# Mutating an antibody Fv against GABA(A) receptor-associated protein

Target, GABA(A) receptor-associated protein: MKFLYKEEHPFEKRRCEGEKIRKKYPDRVPVIVEKAPKARIGDLDKKKYLVPSDLTVGQFYFLIRKRIHLRAEDALFFFVNNVIPPTSATMGQLYQEHHEEDFFLYIAYSDESVYGA

Starting Fv, with the heavy (H:) and light (L:) chains each numbered sequentially: VH: QVQLQQSGPRLVRPSQTLSLTCAISGDSISISVNGWSWIRQSPSRGLEWLGRTLHLSSWKNDYAVSVKSRITVNPDTSRNQFTLQLNSVTPEDTALYYCARGSDPISWYGSEYFDYWGQGTLVTVSS VL: QSALTQPASVSGSPGQSITISCTGTSSDGGNLDAANWYQQHPDKAPKVLLYEASKRASGVSSRFSGSKSGNTASLTISGLQAEDQADYHCSSLANTKTQVFGGGTKLTVL

Co-folded model of the target and the binder:
């Protein structure tokens, strides 16, 4: 998956920041959230988040829905490494499994259940 | 305009439960992205965050370690309010209690700031 | 004690500038990029002045400014006025809590 954040920020700067934040806040995880290509859904005004590790993926989902002003009937899907993560997992578990070498977890969101559709 | 109005008793005896209510106008406890917190202030400890309730698909409550065993924050969507219950109080729980609306709980800068505060309720714990 | 350290008091004369510091300890992480500042007059609730270290809340005078350097956030008040006499609190994210506050600084305007 392609993220504009990686194009806008050099790897060494991302890695330095991610490592520093993880040491400073071990009970939180640094997350980048971007809209998937071709998604027909509202934009987020910020890409970079510091998320409590004990928040479930489903709970984080709900917060993102609120931030883009989705109604209950509107669809929202997360993608991590092109796979939809289970909503019962914690953000800490998701981070542990899928964080990149820059110490960030990257999540794409879409109104479609297939990435880039 | 968002307003927070507190109510509750001002005198509580040791070992009893302190209960306070915060009524919200100008915002919705269940629709807002904001967290809803209780904060107290005393000369010996200054400002001290106690706990928060946050509406996700269910309610997520977070409590300060110092009071975690004794505290409950209860949302009430039908009345658009939230309550503080602090069990087994001692004279050290004497403080000025505030409810407050918190900003974004997942901000990168990692800080919830409180943009609206209740008027404060001085609660004395004494025999 | 508090995980954020502030001086207990500061003073200044009308028209001067003063700075109040807030320093995090290693135990709380002390990410003062997220430092918030509150003003509290006697018998009043705290009122947010600055958030995210340097962003002014709505209606706050440009005489109030914020900065950070390393593990220390600073609130600067320029052109001191009598009504600036109040308590000032910093706050920041704690790793295991949503908020931690500094001990507060009493500003006296001479």
């Amino acid at each position: 998956m392609k993220f504009l954040y990686k194009e806008e920020h050099p790897f060494e700067k991302r890695r330095c920041e991610g490592e520093k934040i993880r040491k400073k806040y071990p009970d939180r995880v640094p997350v980048i959230v971007e809209k998937a290509p071709k998604a027909r859904i509202g934009d987020l005004d910020k890409k970079k988040y510091l998320v409590p590790s004990d928040l479930t993926v489903g709970q984080f989902y709900f917060l993102i829905r609120k931030r883009i002003h989705l109604r209950a009937e509107d669809a929202l899907f997360f993608f991590v490494n092109n796979v939809i993560p289970p909503t019962s997992a914690t953000m800490g578990q998701l981070y542990q499994e899928h964080h990149e070498e820059d110490f960030f977890l990257y999540i794409a969101y879409s109104d479609e259940s297939v990435y880039g559709a | 305009q968002v307003q927070l109005q507190q109510s509750g008793p001002r005198l509580v005896r040791p070992s009893q439960t302190l209960s306070l209510t915060c009524a919200i106008s100008g915002d919705s406890i269940s629709i807002s992205v904001n967290g809803w917190s209780w904060i107290r202030q005393s000369p010996s400890r200054g400002l001290e965050w106690l706990g928060r309730t946050l509406h996700l698909s269910s309610w997520k409550n977070d409590y300060a370690v110092s009071v975690k065993s004794r505290i409950t924050v209860n949302p009430d969507t039908s009345r658009n309010q939230f309550t503080l219950q602090l069990n087994s109080v001692t004279p050290e729980d004497t403080a000025l209690y505030y409810c407050a609306r918190g900003s974004d709980p997942i901000s990168w800068y990692g800080s919830e700031y409180f943009d609206y505060w209740g008027q404060g309720t001085l609660v004395t714990v004494s025999s | 004690q508090s995980a954020l350290t502030q001086p207990a008091s500061v003073s200044g004369s009308p028209g001067q500038s003063i700075t109040i510091s807030c320093t995090g300890t290693s135990s709380d992480g002390g990410n003062l990029d997220a430092a918030n500042w509150y003003q509290q007059h006697p018998d009043k609730a705290p009122k947010v002045l600055l958030y995210e270290a340097s962003k002014r809340a709505s209606g706050v005078s440009s005489r109030f400014s914020g900065s950070k350097s390393g593990n220390t956030a600073s609130l600067t008040i320029s052109g001191l006025q009598a009504e600036d006499q109040a308590d000032y609190h910093c706050s920041s994210l704690a790793n295991t809590k949503t908020q931690v506050f500094g001990g507060g600084t009493k500003l006296t305007v001479l």

All structures, and every rise or fall in binding, were computational predictions that no experiment confirmed.

## Round 1: H:V33W

The CDR-H1 mutation H:V33W gave lower predicted affinity than the starting design, which remained the incumbent. H:Val33 had rested against target Lys66, whereas tryptophan lay on Leu63 and Arg67. New polar contacts formed elsewhere, but H:Ile106 lost its backbone hydrogen bond to target Leu50 and its contact with Val51. The bulky ring may have pushed CDR-H3 out of its seat.

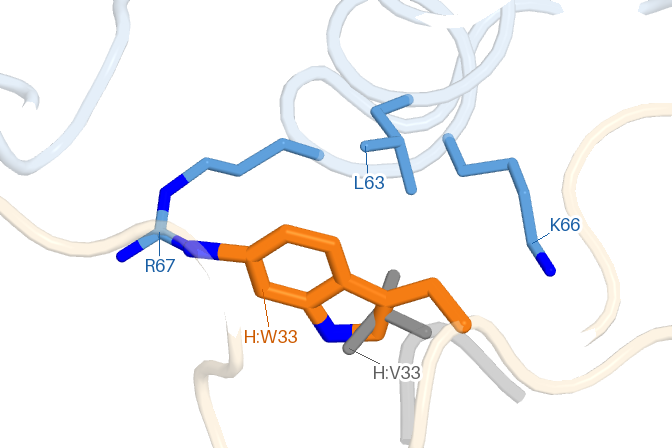
H:V33W near target Leu63, Lys66 and Arg67, with the old side chain in gray, the new one in orange and target residues in blue. Here and below, any dashes link polar atoms that lie close in one sampled model; only those that persist from model to model count as bonds in the text.

## Round 2: H:H55Y

With H:H55Y in CDR-H2, computed binding was essentially unchanged, and the incumbent stayed. Both rings leaned on target Phe62. The backbone hydrogen bond from H:His55 to target Lys66 disappeared while H:Ile31 gained one to the same lysine, suggesting an even trade.

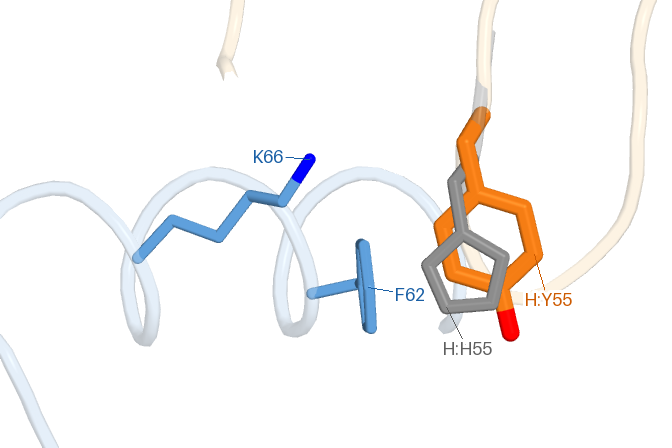
H:H55Y beside target Phe62 and Lys66.

## Round 3: L:G30V

Predicted affinity was higher with L:G30V in CDR-L1, and this variant became the incumbent. The glycine had only grazed target Lys24, and valine made no lasting target contact. Elsewhere, H:Tyr109 gained a backbone hydrogen bond to target Tyr25, and L:Thr96 settled against target Asp27. Valine restricts a backbone much more than glycine does, so it may have helped indirectly by steadying the loop.

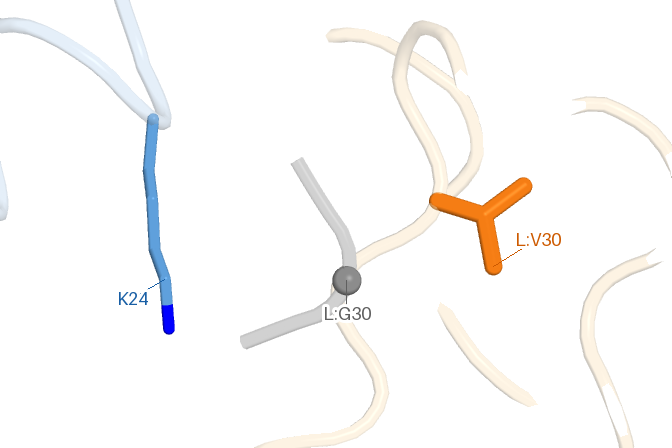
L:G30V with target Lys24.

## Round 4: H:I31S

Computed binding went down with H:I31S in CDR-H1, and the mutation was dropped. Serine turned a marginal contact with target Lys66 into a backbone hydrogen bond. Although other contacts also appeared, H:His55 lost its hydrogen bond to that lysine, H:Pro105 lost its backbone bond to target Arg28, and H:Ile106 left target Tyr49. The rearrangement apparently cost more than it returned.

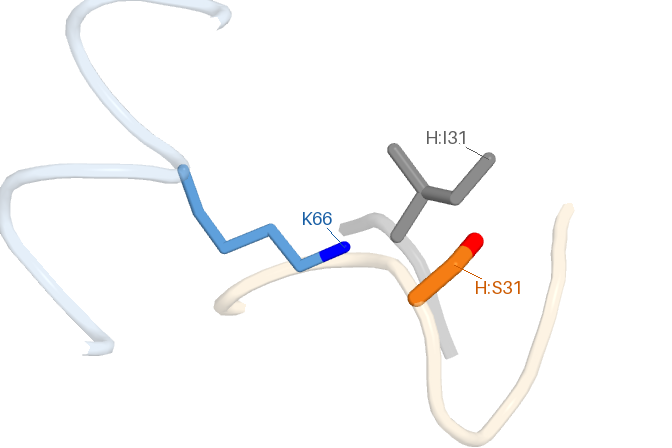
H:I31S next to target Lys66.

## Round 5: H:W108Y

H:W108Y, an aromatic swap in CDR-H3, lowered predicted affinity and was not kept. H:Trp108 had nestled among target Glu17, Ile21, Pro30, Lys48, Tyr49, Leu50 and Phe104. Tyrosine retained most of these neighbors and hydrogen-bonded to Glu17, but no longer reached Pro30 or Leu50. In this largely hydrophobic pocket, filling the space probably mattered more than adding a polar bond.

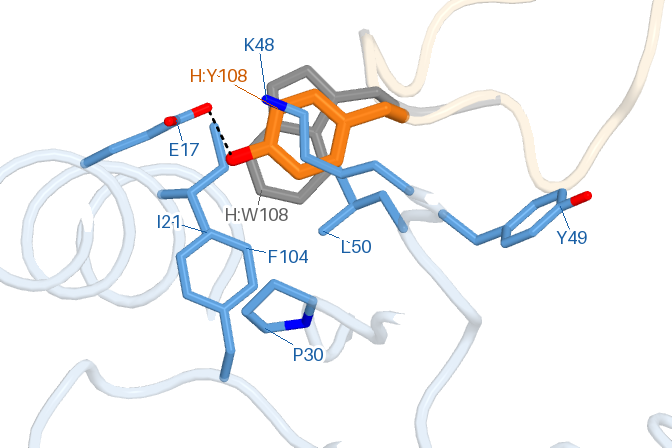
H:W108Y among target Glu17, Ile21, Pro30, Lys48, Tyr49, Leu50 and Phe104.

## Round 6: H:S107D

When H:S107D was made in CDR-H3, computed binding went down, so the incumbent stood. Serine had brushed target Leu50, while aspartate formed a salt bridge with target Lys46, and L:Leu93 gained contact with target Tyr25. These gains did not explain the decline. One possibility is that stripping water from the carboxylate cost more than the bridge repaid.

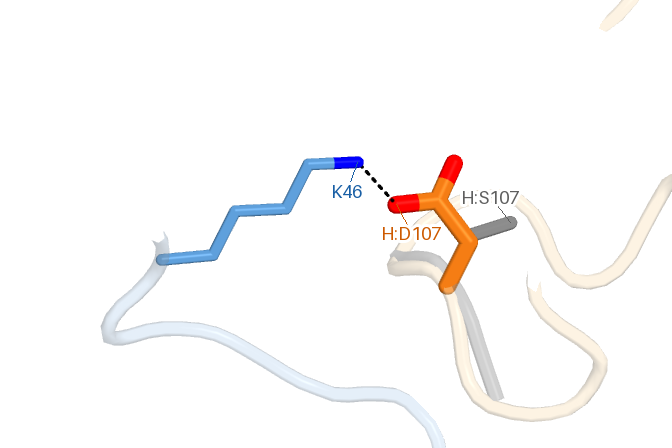
H:S107D with target Lys46.

## Round 7: L:L93S

The CDR-L3 mutation L:L93S gave far higher predicted affinity and joined L:G30V in the incumbent. Leucine had made only glancing contact with target Arg28, and serine had no stable target partner. A backbone hydrogen bond to target Tyr25 now came from L:Asp33 instead of H:Tyr109, and H:His55 lost its backbone bond to target Lys66. The contacts did not account for so large a gain, though removing bulk may have let the loops settle better.

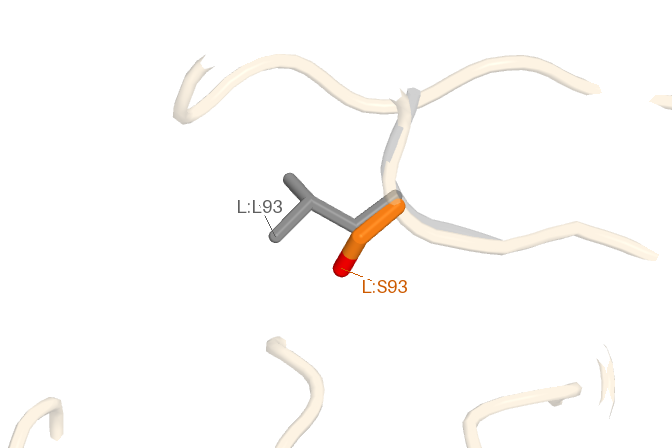
L:L93S, with the old binder overlaid on the new pose and no target residue near enough to draw.

## Round 8: H:H55L

Computed binding went up with H:H55L, which was carried forward with both light-chain mutations. Histidine had touched target Phe62 and Lys66 and hydrogen-bonded to the latter. Leucine instead made a backbone hydrogen bond to target Gln59, and the Fv shifted on the target.

CDR-H1 gave up contacts with Lys66, as H:Ile31 moved onto target Phe62 and H:Val33 onto target Gln59 and Leu63. Since tyrosine here had made little difference, replacing the ring with an aliphatic side chain may have allowed this more hydrophobic fit.

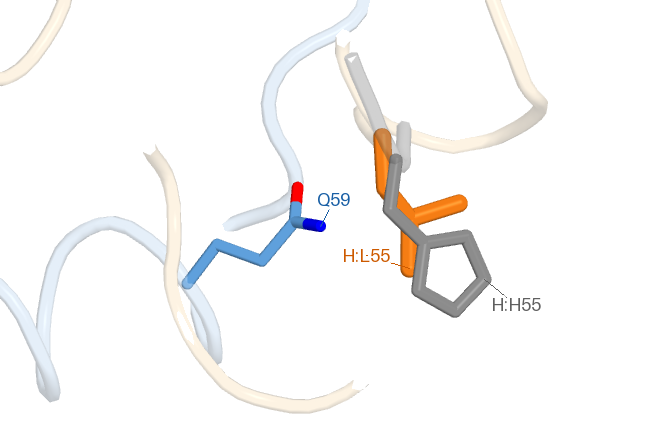
H:H55L near target Gln59, with the old binder superimposed on the new pose.

## Round 9: H:W108D

Predicted affinity was far lower with H:W108D, and the incumbent kept its tryptophan. Aspartate abandoned the pocket contacts for a salt bridge with target Lys46. The backbone bond between H:Ile106 and target Leu50 also broke, as did a hydrogen bond from H:Ser57 to target Asp54. A small charged group suits a greasy pocket poorly, and vacating it probably loosened the surrounding loop.

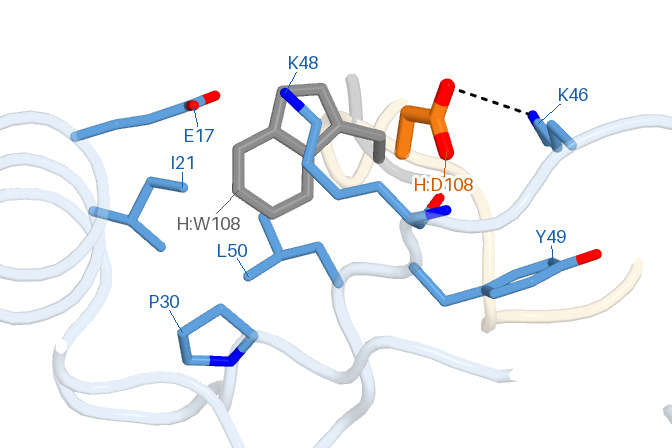
H:W108D with target Glu17, Ile21, Pro30, Lys46, Lys48, Tyr49 and Leu50.

## Round 10: H:I106T

H:I106T in CDR-H3 brought computed binding down and was set aside. Isoleucine had fitted against target Tyr49, Val51, Phe60, Leu63 and Arg67. Threonine preserved the backbone bond to target Leu50 and the contacts with Tyr49 and Val51, but lost the rest. Although branched like isoleucine, it was probably too short and polar for this second hydrophobic pocket.

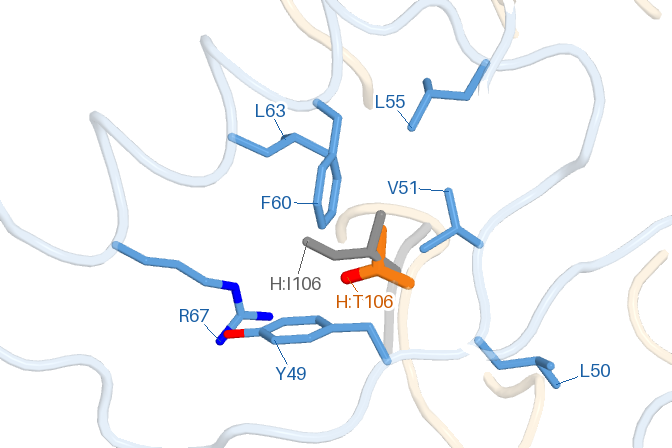
H:I106T among target Tyr49, Leu50, Val51, Leu55, Phe60, Leu63 and Arg67.

## Round 11: H:I106Y

A larger residue at the same site, H:I106Y, made predicted affinity much lower, leaving the incumbent in place. Tyrosine kept the backbone bond to target Leu50 and lay against Pro52 and Leu63, but lost Tyr49, Val51, Phe60 and Arg67. The Fv moved, and CDR-H1 traded its recently gained packing for contacts with target Lys66 and Arg67. Together with threonine, this suggested a pocket selective for shape as well as hydrophobicity.

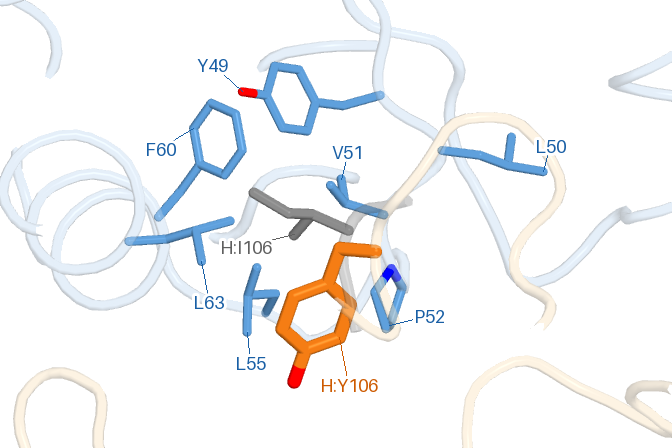
H:I106Y with target Tyr49, Leu50, Val51, Pro52, Leu55, Phe60 and Leu63.

## Round 12: L:T96S

After L:T96S in CDR-L3, computed binding stayed about level, and the incumbent was retained. Threonine had contacted target Tyr25 and Arg28, hydrogen-bonding to the arginine. Serine kept only the Tyr25 contact. The bonds to Arg28 therefore seemed to add little, perhaps because water could replace them.

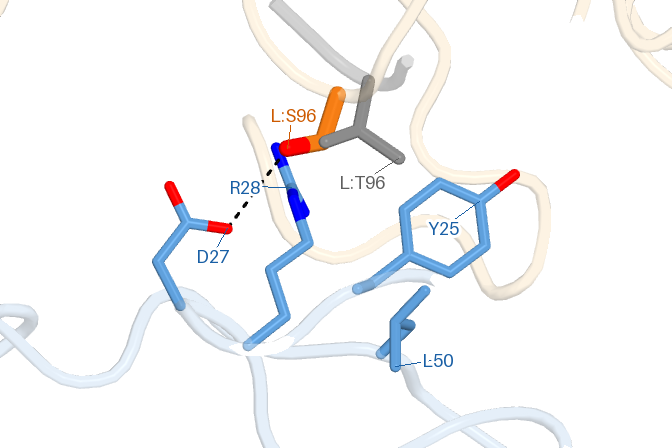
L:T96S near target Tyr25, Asp27, Arg28 and Leu50.

## Round 13: H:P105D

The variant carrying H:P105D in CDR-H3 had lower predicted affinity and was discarded. Aspartate maintained the backbone hydrogen bond to target Arg28 and added a salt bridge to it, but lost proline's contact with target Pro52. That packing, along with the rigidity proline gives a loop, may have been worth more than the charge pair.

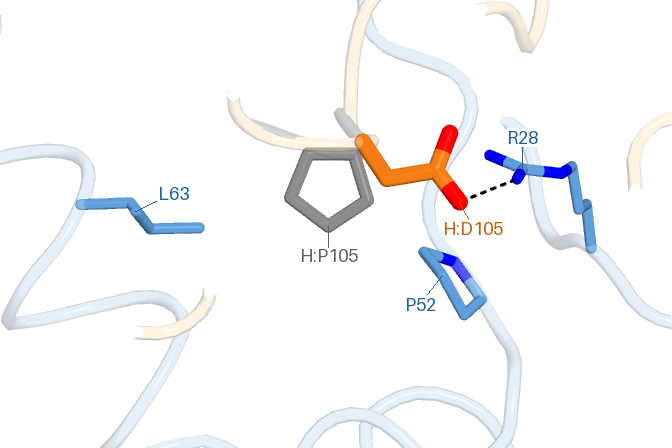
H:P105D beside target Arg28, Pro52 and Leu63.

## Round 14: H:N34D

Computed binding went down sharply with H:N34D in CDR-H1, so the asparagine stayed. It had scarcely reached target Lys66, whereas aspartate formed a salt bridge there. Despite some new contacts elsewhere, H:Ile31, H:Asp104 and H:Pro105 came away from target Phe62, Leu63 and Pro52, respectively. The pull toward Lys66 may have drawn the heavy-chain loops out of a better arrangement.

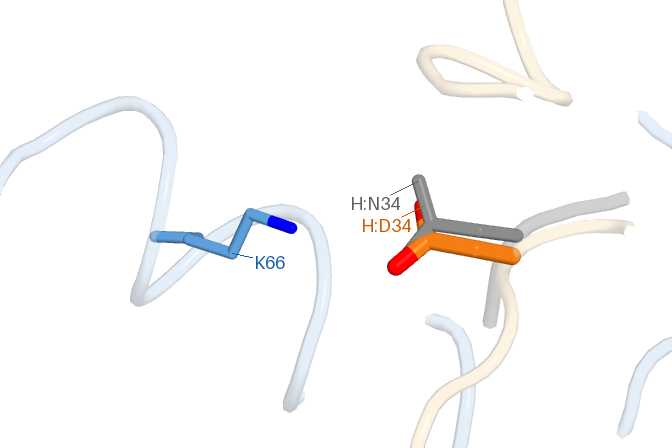
H:N34D next to target Lys66.

## Round 15: H:W108L

H:W108L resulted in far lower predicted affinity and was not adopted. Of tryptophan's target partners, leucine retained only Lys48. H:Ile106 again lost its backbone bond to target Leu50, and H:Ile31 left target Phe62. Because tyrosine had cost less than either leucine or aspartate, the pocket appeared to need a broad aromatic ring, with hydrophobicity alone insufficient.

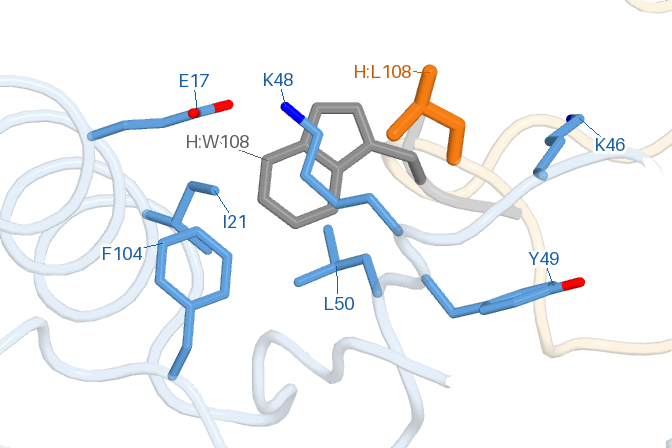
H:W108L with target Glu17, Ile21, Lys46, Lys48, Tyr49, Leu50 and Phe104.

## The final design: L:G30V + L:L93S + H:H55L

The best design combined L:G30V + L:L93S + H:H55L. Its predicted affinity was far higher than that of the start, and its interface was modelled with confidence.

Final sequence: VH: QVQLQQSGPRLVRPSQTLSLTCAISGDSISISVNGWSWIRQSPSRGLEWLGRTLLLSSWKNDYAVSVKSRITVNPDTSRNQFTLQLNSVTPEDTALYYCARGSDPISWYGSEYFDYWGQGTLVTVSS VL: QSALTQPASVSGSPGQSITISCTGTSSDGVNLDAANWYQQHPDKAPKVLLYEASKRASGVSSRFSGSKSGNTASLTISGLQAEDQADYHCSSSANTKTQVFGGGTKLTVL

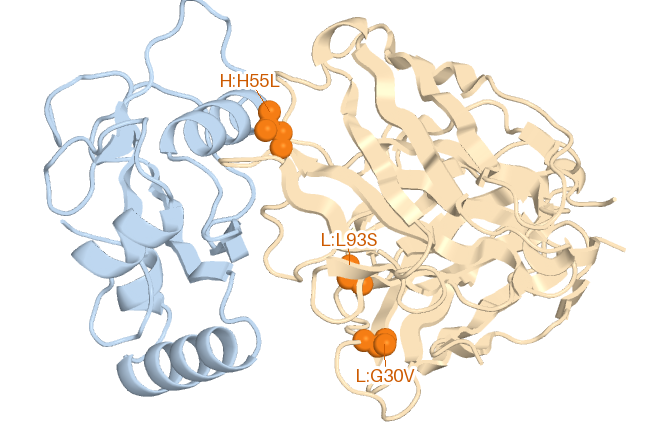
The whole final complex, with the target in pale blue, the binder in pale orange and side chains that differ from the start as orange spheres.

## What this target wants from a binder

The predictions favored a pair of hydrophobic anchors in CDR-H3. H:Trp108 supplied a large aromatic ring for the target pocket around Ile21, Pro30, Leu50 and Phe104. H:Ile106 supplied a branched aliphatic side chain for target Val51, Phe60 and Leu63, while pairing its backbone with Leu50. H:Pro105 was preferred over aspartate beside them.

Around this core, the models favored moderately sized aliphatic residues, H:Ile31, H:Val33 and H:Leu55, near the target helix bearing Gln59, Phe62 and Leu63. In the light chain they favored L:Val30 and especially the small L:Ser93, both apparently acting indirectly.

The predictions argued against shrinking either anchor, placing bulky rings at H:Val33 or H:Ile106, and adding acids merely because a target lysine or arginine lay nearby. The final model did contain salt bridges, from H:Asp104, L:Glu52, H:Lys60 and L:Lys97 to target Arg67, Lys46, Asp54 and Asp27, respectively, though their value was untested. Yet every newly introduced aspartate formed a salt bridge and still lowered predicted affinity, so the models favored preserving the hydrophobic fit over adding charge pairs.